Scientist: Which surface of the target does this nanobody cover?

Colleague: The target is an alphaproteobacterial ribonucleoside-diphosphate reductase, possibly just one domain of it. The binder covers a pair of strands, the turn between them, a neighbouring loop and a helical face, mixing charged and hydrophobic side chains. Everything we say about structures and binding comes from computed predictions, not measurements.

Scientist: Here are the sequences, each numbered sequentially, with no antibody numbering scheme.

Target: MPNRRASETFDLEVAGLTYTATISRFDDGRPGEVFITSNKTGSAADTAARDAAIVASIAMQYGAPVDVIRRALCRDSSGRANGPLGVVLDLVAEGGAS

Starting nanobody: QVQLQESGGGTVQPGGSLKLSCSAAPEIASDLSFMGWFRQAPGQEREFVAGISLVDGTTYYADSVKGRFTISRDNAMNAVYLQMNSVKAEDTAVYYCAAATIHVPGRPGEYIDYWGQGTQVTVSS

This is the structural model for those sequences.
Amino acid sequence: MPNRRASETFDLEVAGLTYTATISRFDDGRPGEVFITSNKTGSAADTAARDAAIVASIAMQYGAPVDVIRRALCRDSSGRANGPLGVVLDLVAEGGAS
Amino acid sequence: QVQLQESGGGTVQPGGSLKLSCSAAPEIASDLSFMGWFRQAPGQEREFVAGISLVDGTTYYADSVKGRFTISRDNAMNAVYLQMNSVKAEDTAVYYCAAATIHVPGRPGEYIDYWGQGTQVTVSS
Repeated sequence: MPNRRASETFDLEVAGLTYTATISRFDDGRPGEVFITSNKTGSAADTAARDAAIVASIAMQYGAPVDVIRRALCRDSSGRANGPLGVVLDLVAEGGAS
Repeated sequence: QVQLQESGGGTVQPGGSLKLSCSAAPEIASDLSFMGWFRQAPGQEREFVAGISLVDGTTYYADSVKGRFTISRDNAMNAVYLQMNSVKAEDTAVYYCAAATIHVPGRPGEYIDYWGQGTQVTVSS
């Protein structure tokens, strides 16, 4: 019975701002928790990213699939993510290999 | 409605140098995280050449141009430049300025929202 969750951290830039994201997974490999912060600590962008990540985490812990969550987020006309949470969940959905 | 304005293309001899410029319209500039250059030779797919993060200044180069080309930026002008040195015949292509609101450091040039109209670079003796 594994008692440890795998996690990974990476950076991304959206609309001229840097964000750091951390993803943690359940024992079965499904994402269970996401944290996102902006390097502009305490800014409106930082608060929005933190709040979005908290809500996404709660949803995943209640069983929402990542694919359902990410497709519901804001996207541009070409279907690409508009914000930091969407970018993070899209990368997670690729399985981390790419 | 030009969002990226390119300049500097032309004809250059092998071994010579050329400098390309691209400026972003003010309407898009504040949202950009990445700018760079792609090129397309006749009969070829468009390929990444060089790029720069507008957030931290990290530069990226295709292997075929590394050591010969240098990308730089001017934040006050919302502009990037491609200094092409030691040019070769295989550098002949239409060069496109590219810009994006999203940049993932491990994936330069994967997210492009805006394209320039292209400027021809021809390397010939």

Round 1 makes H103L in the binder's CDR3. What happens?

Colleague: It scores far below the starting design, our incumbent. H103 lies against target E13, and their backbones hydrogen-bond. With leucine, no reliable complex emerges. Leucine could make the same backbone bond, so the side chain presumably matters, perhaps because a polar ring suits a glutamate neighbour.

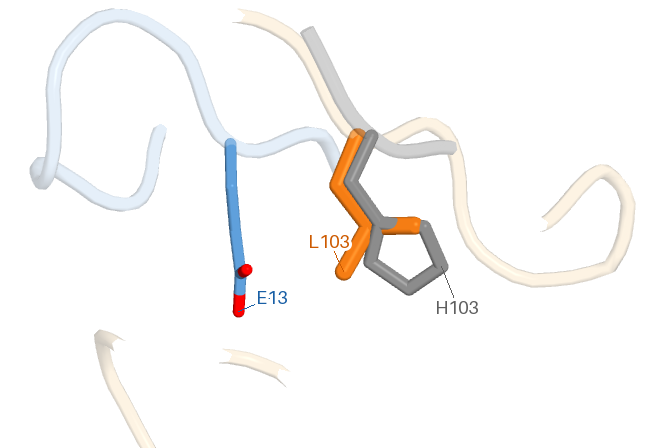
H103L beside target E13, with the old side chain in gray, the new one in orange and the target in blue. These views use one predicted model apiece and draw its polar contacts as dashes; the discussion ignores those that don't recur across predictions.

Scientist: Round 2 pairs R107K+I112L, both in CDR3.

Colleague: Predicted affinity is much lower. R107 rests on target L91 and forms a salt bridge with E94, while the backbone of I112 hydrogen-bonds to target R80. Although both substitutions are conservative, the binder's placement becomes uncertain, and we cannot tell which is responsible.

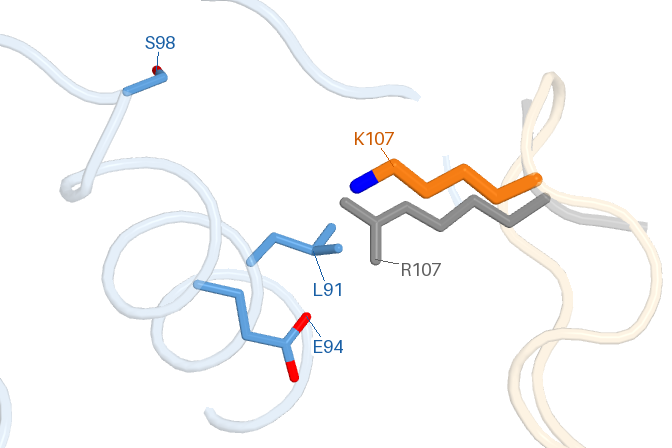
R107K with target L91, E94 and S98.

Scientist: What about I102N in round 3?

Colleague: That is expected to reduce affinity. I102, in CDR3, sits against the target's hydrophobic V14 and V87. The asparagine variant has no dependable binding position, plausibly because a polar amide is a poor partner for valines.

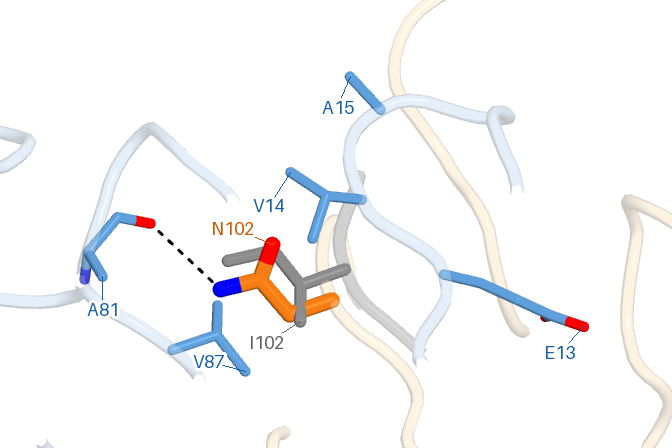
I102N among target residues including V14, A81 and V87.

Scientist: Round 4 combines D31V in CDR1 with S53N in CDR2.

Colleague: The pair is predicted to bind far worse. D31 only grazes target A15 and G16, whereas S53 hydrogen-bonds to target E13. Disturbing that bond is a possible cause, but the variant cannot be placed with confidence and neither substitution is tested alone.

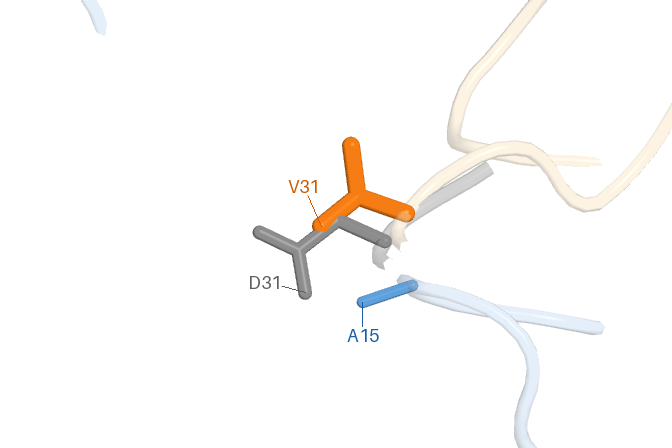
D31V near target A15.

Scientist: And I112P, in round 5?

Colleague: It falls far below the incumbent's score, with no settled complex. I112 reaches target R80 through its backbone. Proline lacks an amide hydrogen and restricts backbone angles, so it may distort this stretch of CDR3.

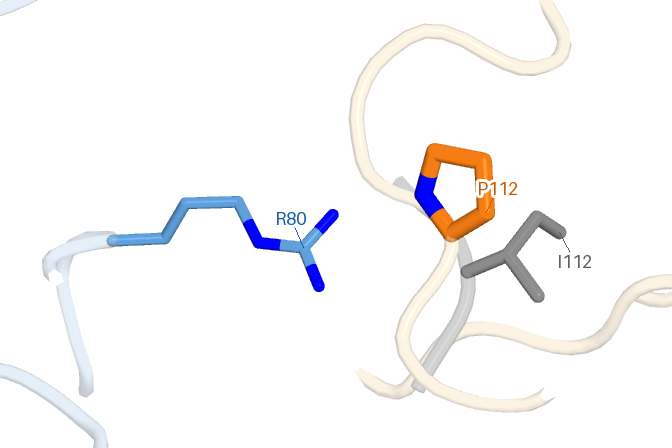
I112P next to target R80.

Scientist: Round 6 tries R107Y.

Colleague: Predicted affinity drops sharply, and the binding arrangement is unresolved. Tyrosine might still cover target L91, but it cannot replace the salt bridge to E94. Charge may not be the whole explanation, since lysine here also fares badly, albeit alongside another substitution.

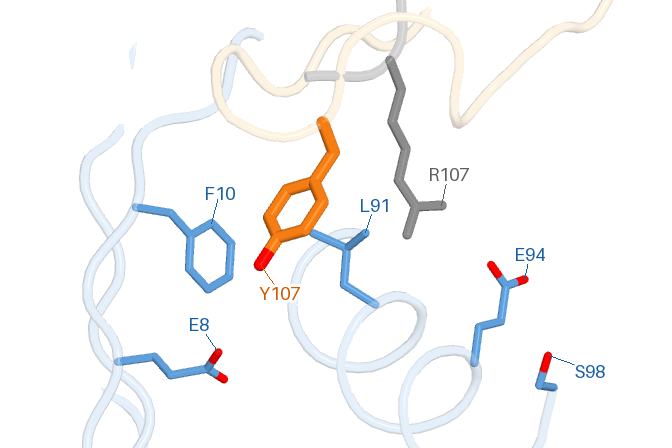
R107Y with nearby target residues including L91 and E94.

Scientist: How does V55S in CDR2 do in round 7?

Colleague: It is predicted to bind much more weakly. V55 leans on target E13 and G16, and the serine variant finds no convincing position. The smaller side chain may give up useful packing in this design, though that is only an inference.

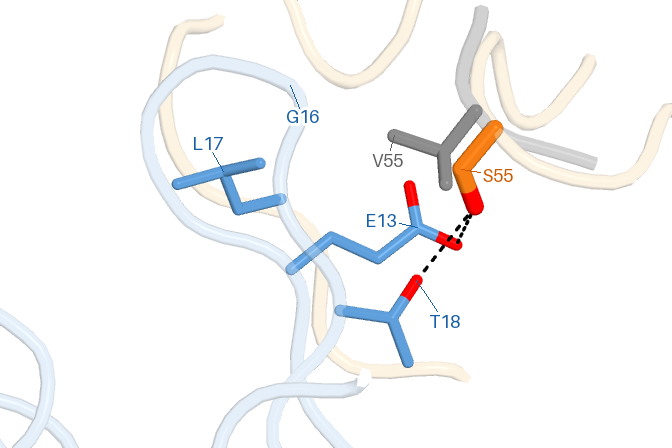
V55S beside target E13, G16, L17 and T18.

Scientist: Round 8 makes Y111L in CDR3.

Colleague: This is expected to reduce affinity greatly. Y111 merely brushes target R80, V87 and L91, yet leucine leaves the complex ill-defined. Such light contacts do not explain so large a loss.

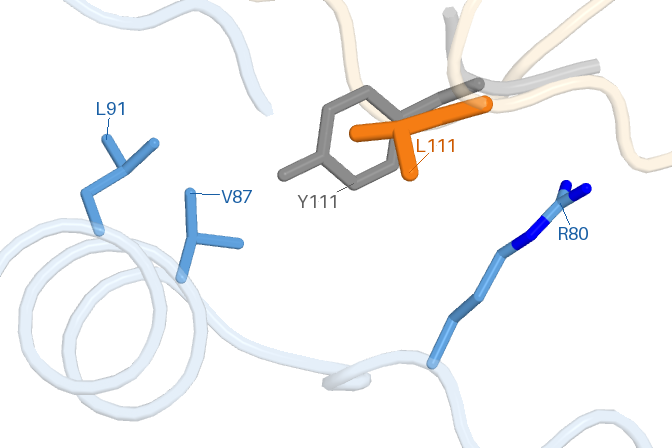
Y111L near target R80, V87 and L91.

Scientist: What does H103Y do in round 9?

Colleague: It scores far below the incumbent. The backbone bond and packing between H103 and target E13 give way to an uncertain placement. Tyrosine keeps a ring and a polar group, so those features alone seem insufficient; histidine's particular size or hydrogen bonding may count.

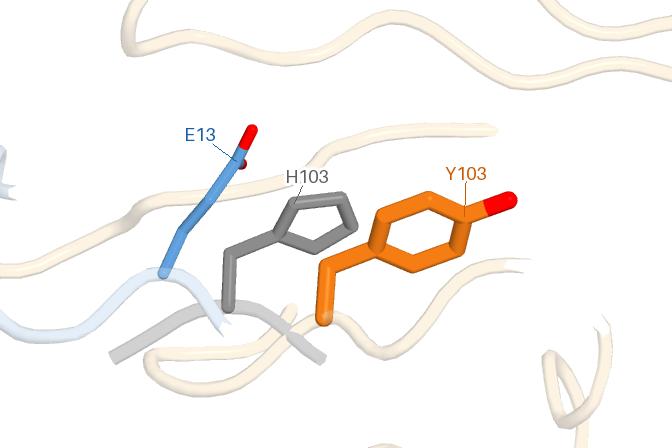
H103Y against target E13.

Scientist: Round 10 brings P105K, also in CDR3.

Colleague: It is predicted to bind better and becomes the incumbent. Proline makes only glancing contact with target D11 and L12. K105 lies against D11 and forms a backbone-to-backbone hydrogen bond with it, while binder V104 gains packing on target L12. The likely reason is that lysine supplies the amide hydrogen proline lacks, extending CDR3's pairing with the target strand, and its charge suits an aspartate neighbour. The gain comes despite binder R107 losing its salt bridge to E94.

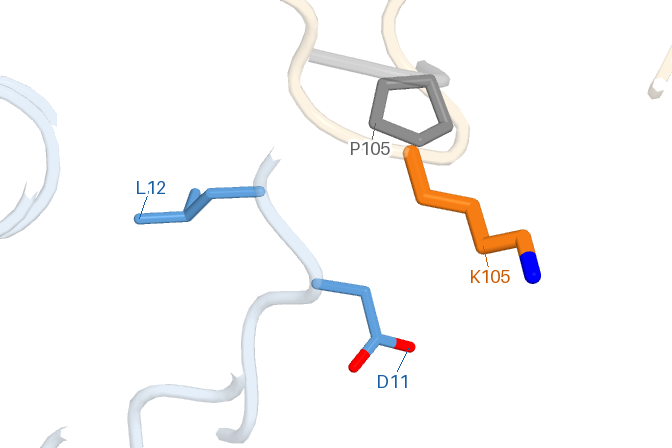
P105K alongside target D11 and L12.

Scientist: On that background, round 11 adds H103F+Y111W.

Colleague: Predicted affinity is lower, so the pair is dropped. F103 keeps histidine's backbone bond and packing with target E13, and W111 settles onto target L91, which tyrosine hardly reached. However, binder V104 loses its packing on L12. The bulkier rings may shift the loop, but their effects cannot be separated.

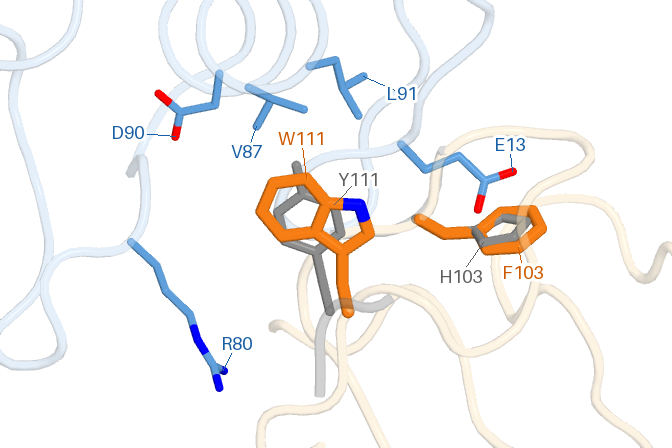
H103F+Y111W with target residues including E13, V87 and L91.

Scientist: Round 12 makes T101R in CDR3.

Colleague: That is expected to enhance affinity, and it is carried forward with P105K. Arginine keeps threonine's backbone bond to target A15 and adds hydrogen bonds to the backbone and side chain of target N82. Its length apparently lets one residue hold both the turn and the neighbouring loop.

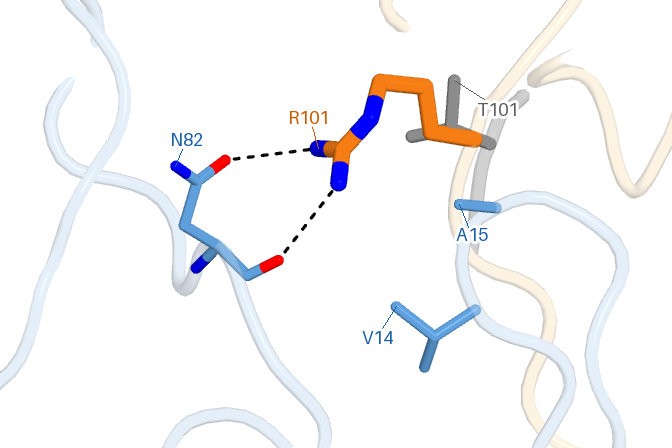
T101R with target V14, A15 and N82.

Scientist: Round 13 returns to V55S, now with K105 and R101 present.

Colleague: It scores about level with the incumbent, which stays. Serine keeps the packing on target E13 and adds a hydrogen bond to it, but the G16 contact goes, as does binder V104's packing on L12. These may roughly cancel. Given round 7, the cost of this substitution depends on the background; perhaps a better anchored CDR3 makes valine less necessary.

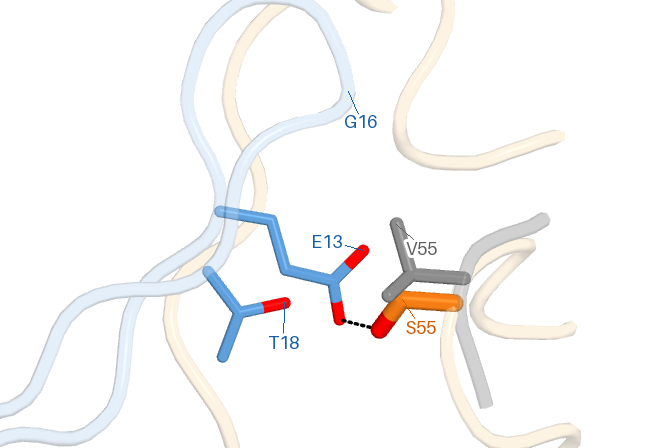
V55S near target E13, G16 and T18.

Scientist: What about S33T+D56S, in CDR1 and CDR2, for round 14?

Colleague: Together they are predicted to bind worse. S33 hydrogen-bonds to the backbone of target A15 and G16; threonine loses those bonds and simply packs against E13, V14 and A15. S56 removes an acid from beside target E13 but scarcely contacts it. The lost bonds may outweigh the relieved repulsion, though neither substitution is isolated.

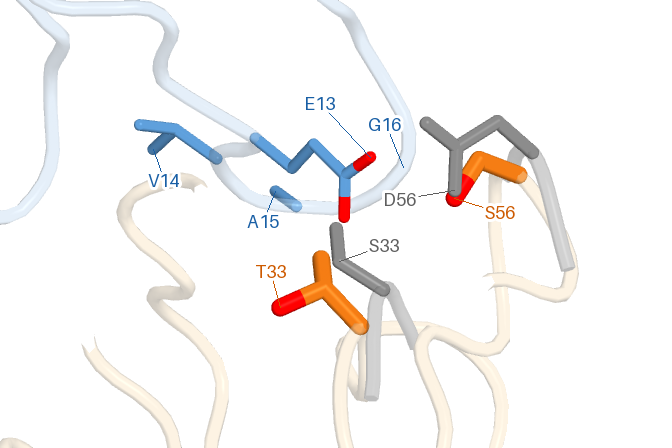
S33T+D56S with target E13, V14, A15 and G16.

Scientist: Round 15 pairs V55N+I102H.

Colleague: Predicted affinity is far lower, and no trustworthy complex forms. The incumbent has V55 against target E13 and G16, and I102 against target V87. Serine is tolerated at 55 on this background, while asparagine at 102 scores below isoleucine earlier, so I suspect the polar histidine. Asparagine at 55 could also contribute.

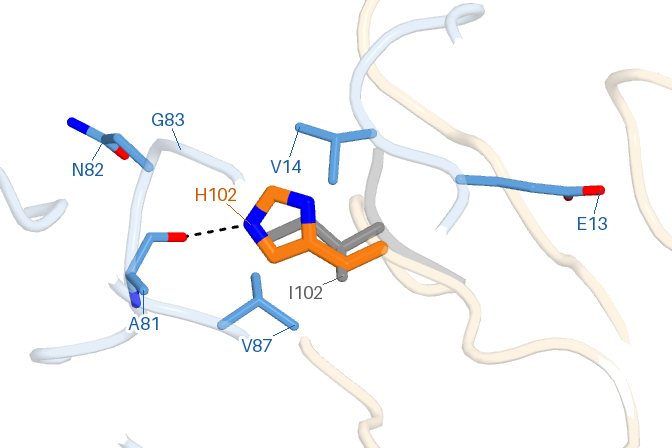
I102H among target residues including V14, N82 and V87.

Scientist: And S53R+V104Q in round 16?

Colleague: This variant is predicted to bind much more weakly, with its placement in doubt. In the incumbent, S53 hydrogen-bonds to target E13, and CDR3's V104 nestles against target L12 and L91. Arginine may be too large for serine's place, or glutamine too polar for the leucines, or both.

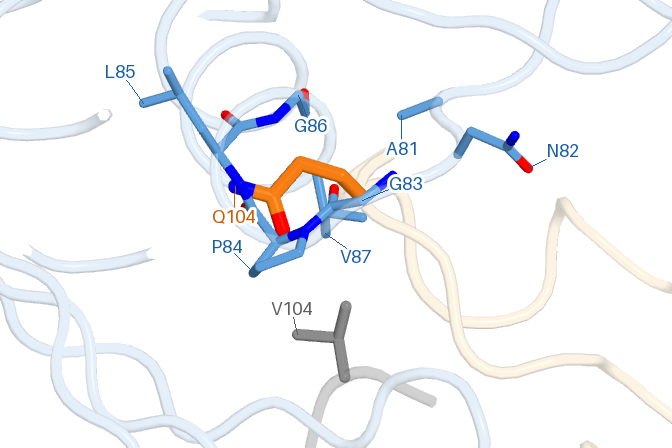
V104Q laid onto the earlier design's pose, with target residues A81 through V87.

Scientist: Round 17 combines D56R in CDR2 with A100S in CDR3.

Colleague: The pair scores above the incumbent and replaces it. D56 holds a negative charge near target E13, whereas R56 forms a salt bridge with E13 and lies against D11. Position 100 makes no lasting target contact as alanine or serine. Turning repulsion into attraction is the plausible explanation, but an indirect contribution from A100S cannot be excluded.

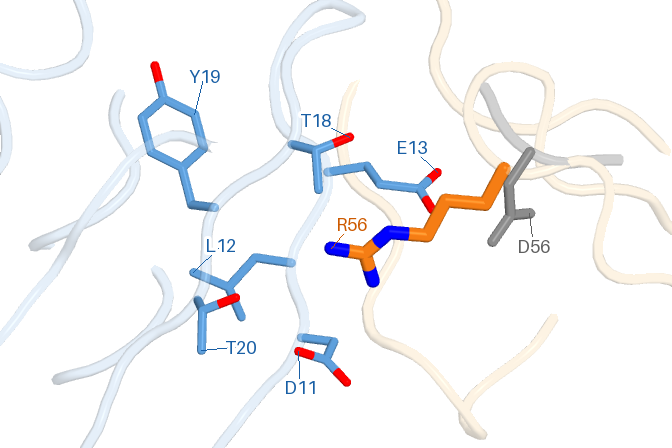
D56R with target strand residues including D11, E13 and T20.

Scientist: How does D113Y in CDR3 fare in round 18?

Colleague: It is expected to reduce affinity, so the incumbent stands. D113 sits near the like-charged target D76 but forms a salt bridge with target R80. Tyrosine instead packs against R80 and hydrogen-bonds to the backbone of A81, while binder R101 loses a salt bridge it has to D76 in the incumbent. Those ionic pairings seem worth more than the new contacts.

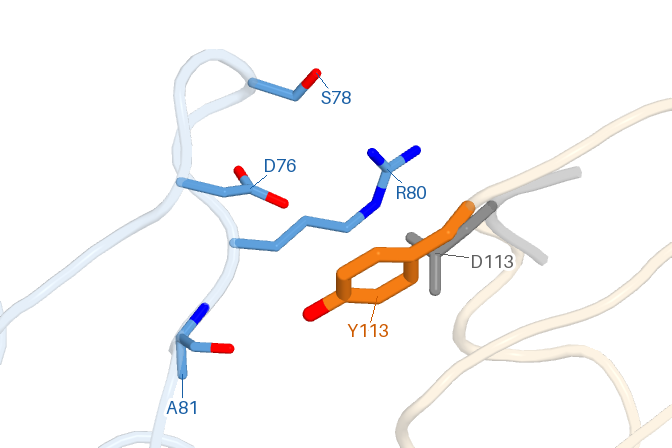
D113Y with target D76, S78, R80 and A81.

Scientist: Which design comes out best overall?

Colleague: The one carrying D56R+A100S+T101R+P105K. It is predicted to bind far better than the start, with a confidently modelled interface that includes the salt bridge from binder R107 to target E94 again.

Final nanobody: QVQLQESGGGTVQPGGSLKLSCSAAPEIASDLSFMGWFRQAPGQEREFVAGISLVRGTTYYADSVKGRFTISRDNAMNAVYLQMNSVKAEDTAVYYCAASRIHVKGRPGEYIDYWGQGTQVTVSS

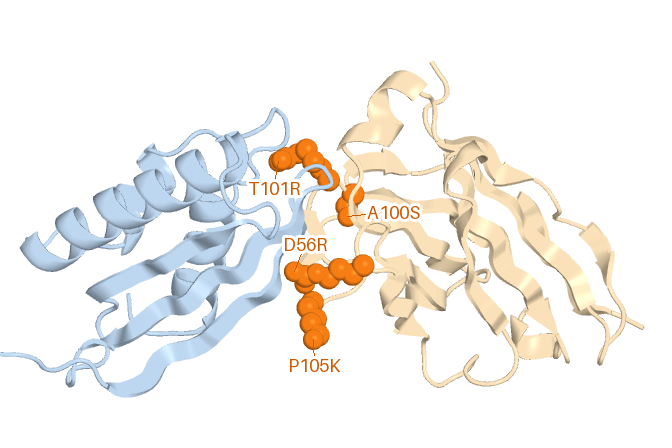
The whole final complex, with the target in pale blue, the binder in pale orange and side chains that differ from the start as orange spheres.

Scientist: So what does this target want from a binder?

Colleague: The predictions favor a CDR3 whose backbone pairs with the target's strand and turn: binder 101 with A15, 103 with E13, and 105 with D11. They favor long, positive side chains facing the target's acids, namely R56 at E13, K105 at D11, R107 at E94, and R101 at D76, where it also reaches A81 and N82.

They also favor hydrophobic I102 and V104 against target V87 and L91, small hydrogen-bonding serines at binder 33 and 53, and keeping H103, Y111 and I112. Binder 55 takes valine, or serine in a strengthened background. Binder 113 does better as an acid facing target R80 than as tyrosine.

The things to avoid, by these predictions, are proline at 105 or 112, polar residues against the hydrophobic patch, probably an acid at 56, and trading established hydrogen bonds or salt bridges for extra bulk. The preferences at 33, 53, 56 and 104 are less certain, because they come only from paired substitutions.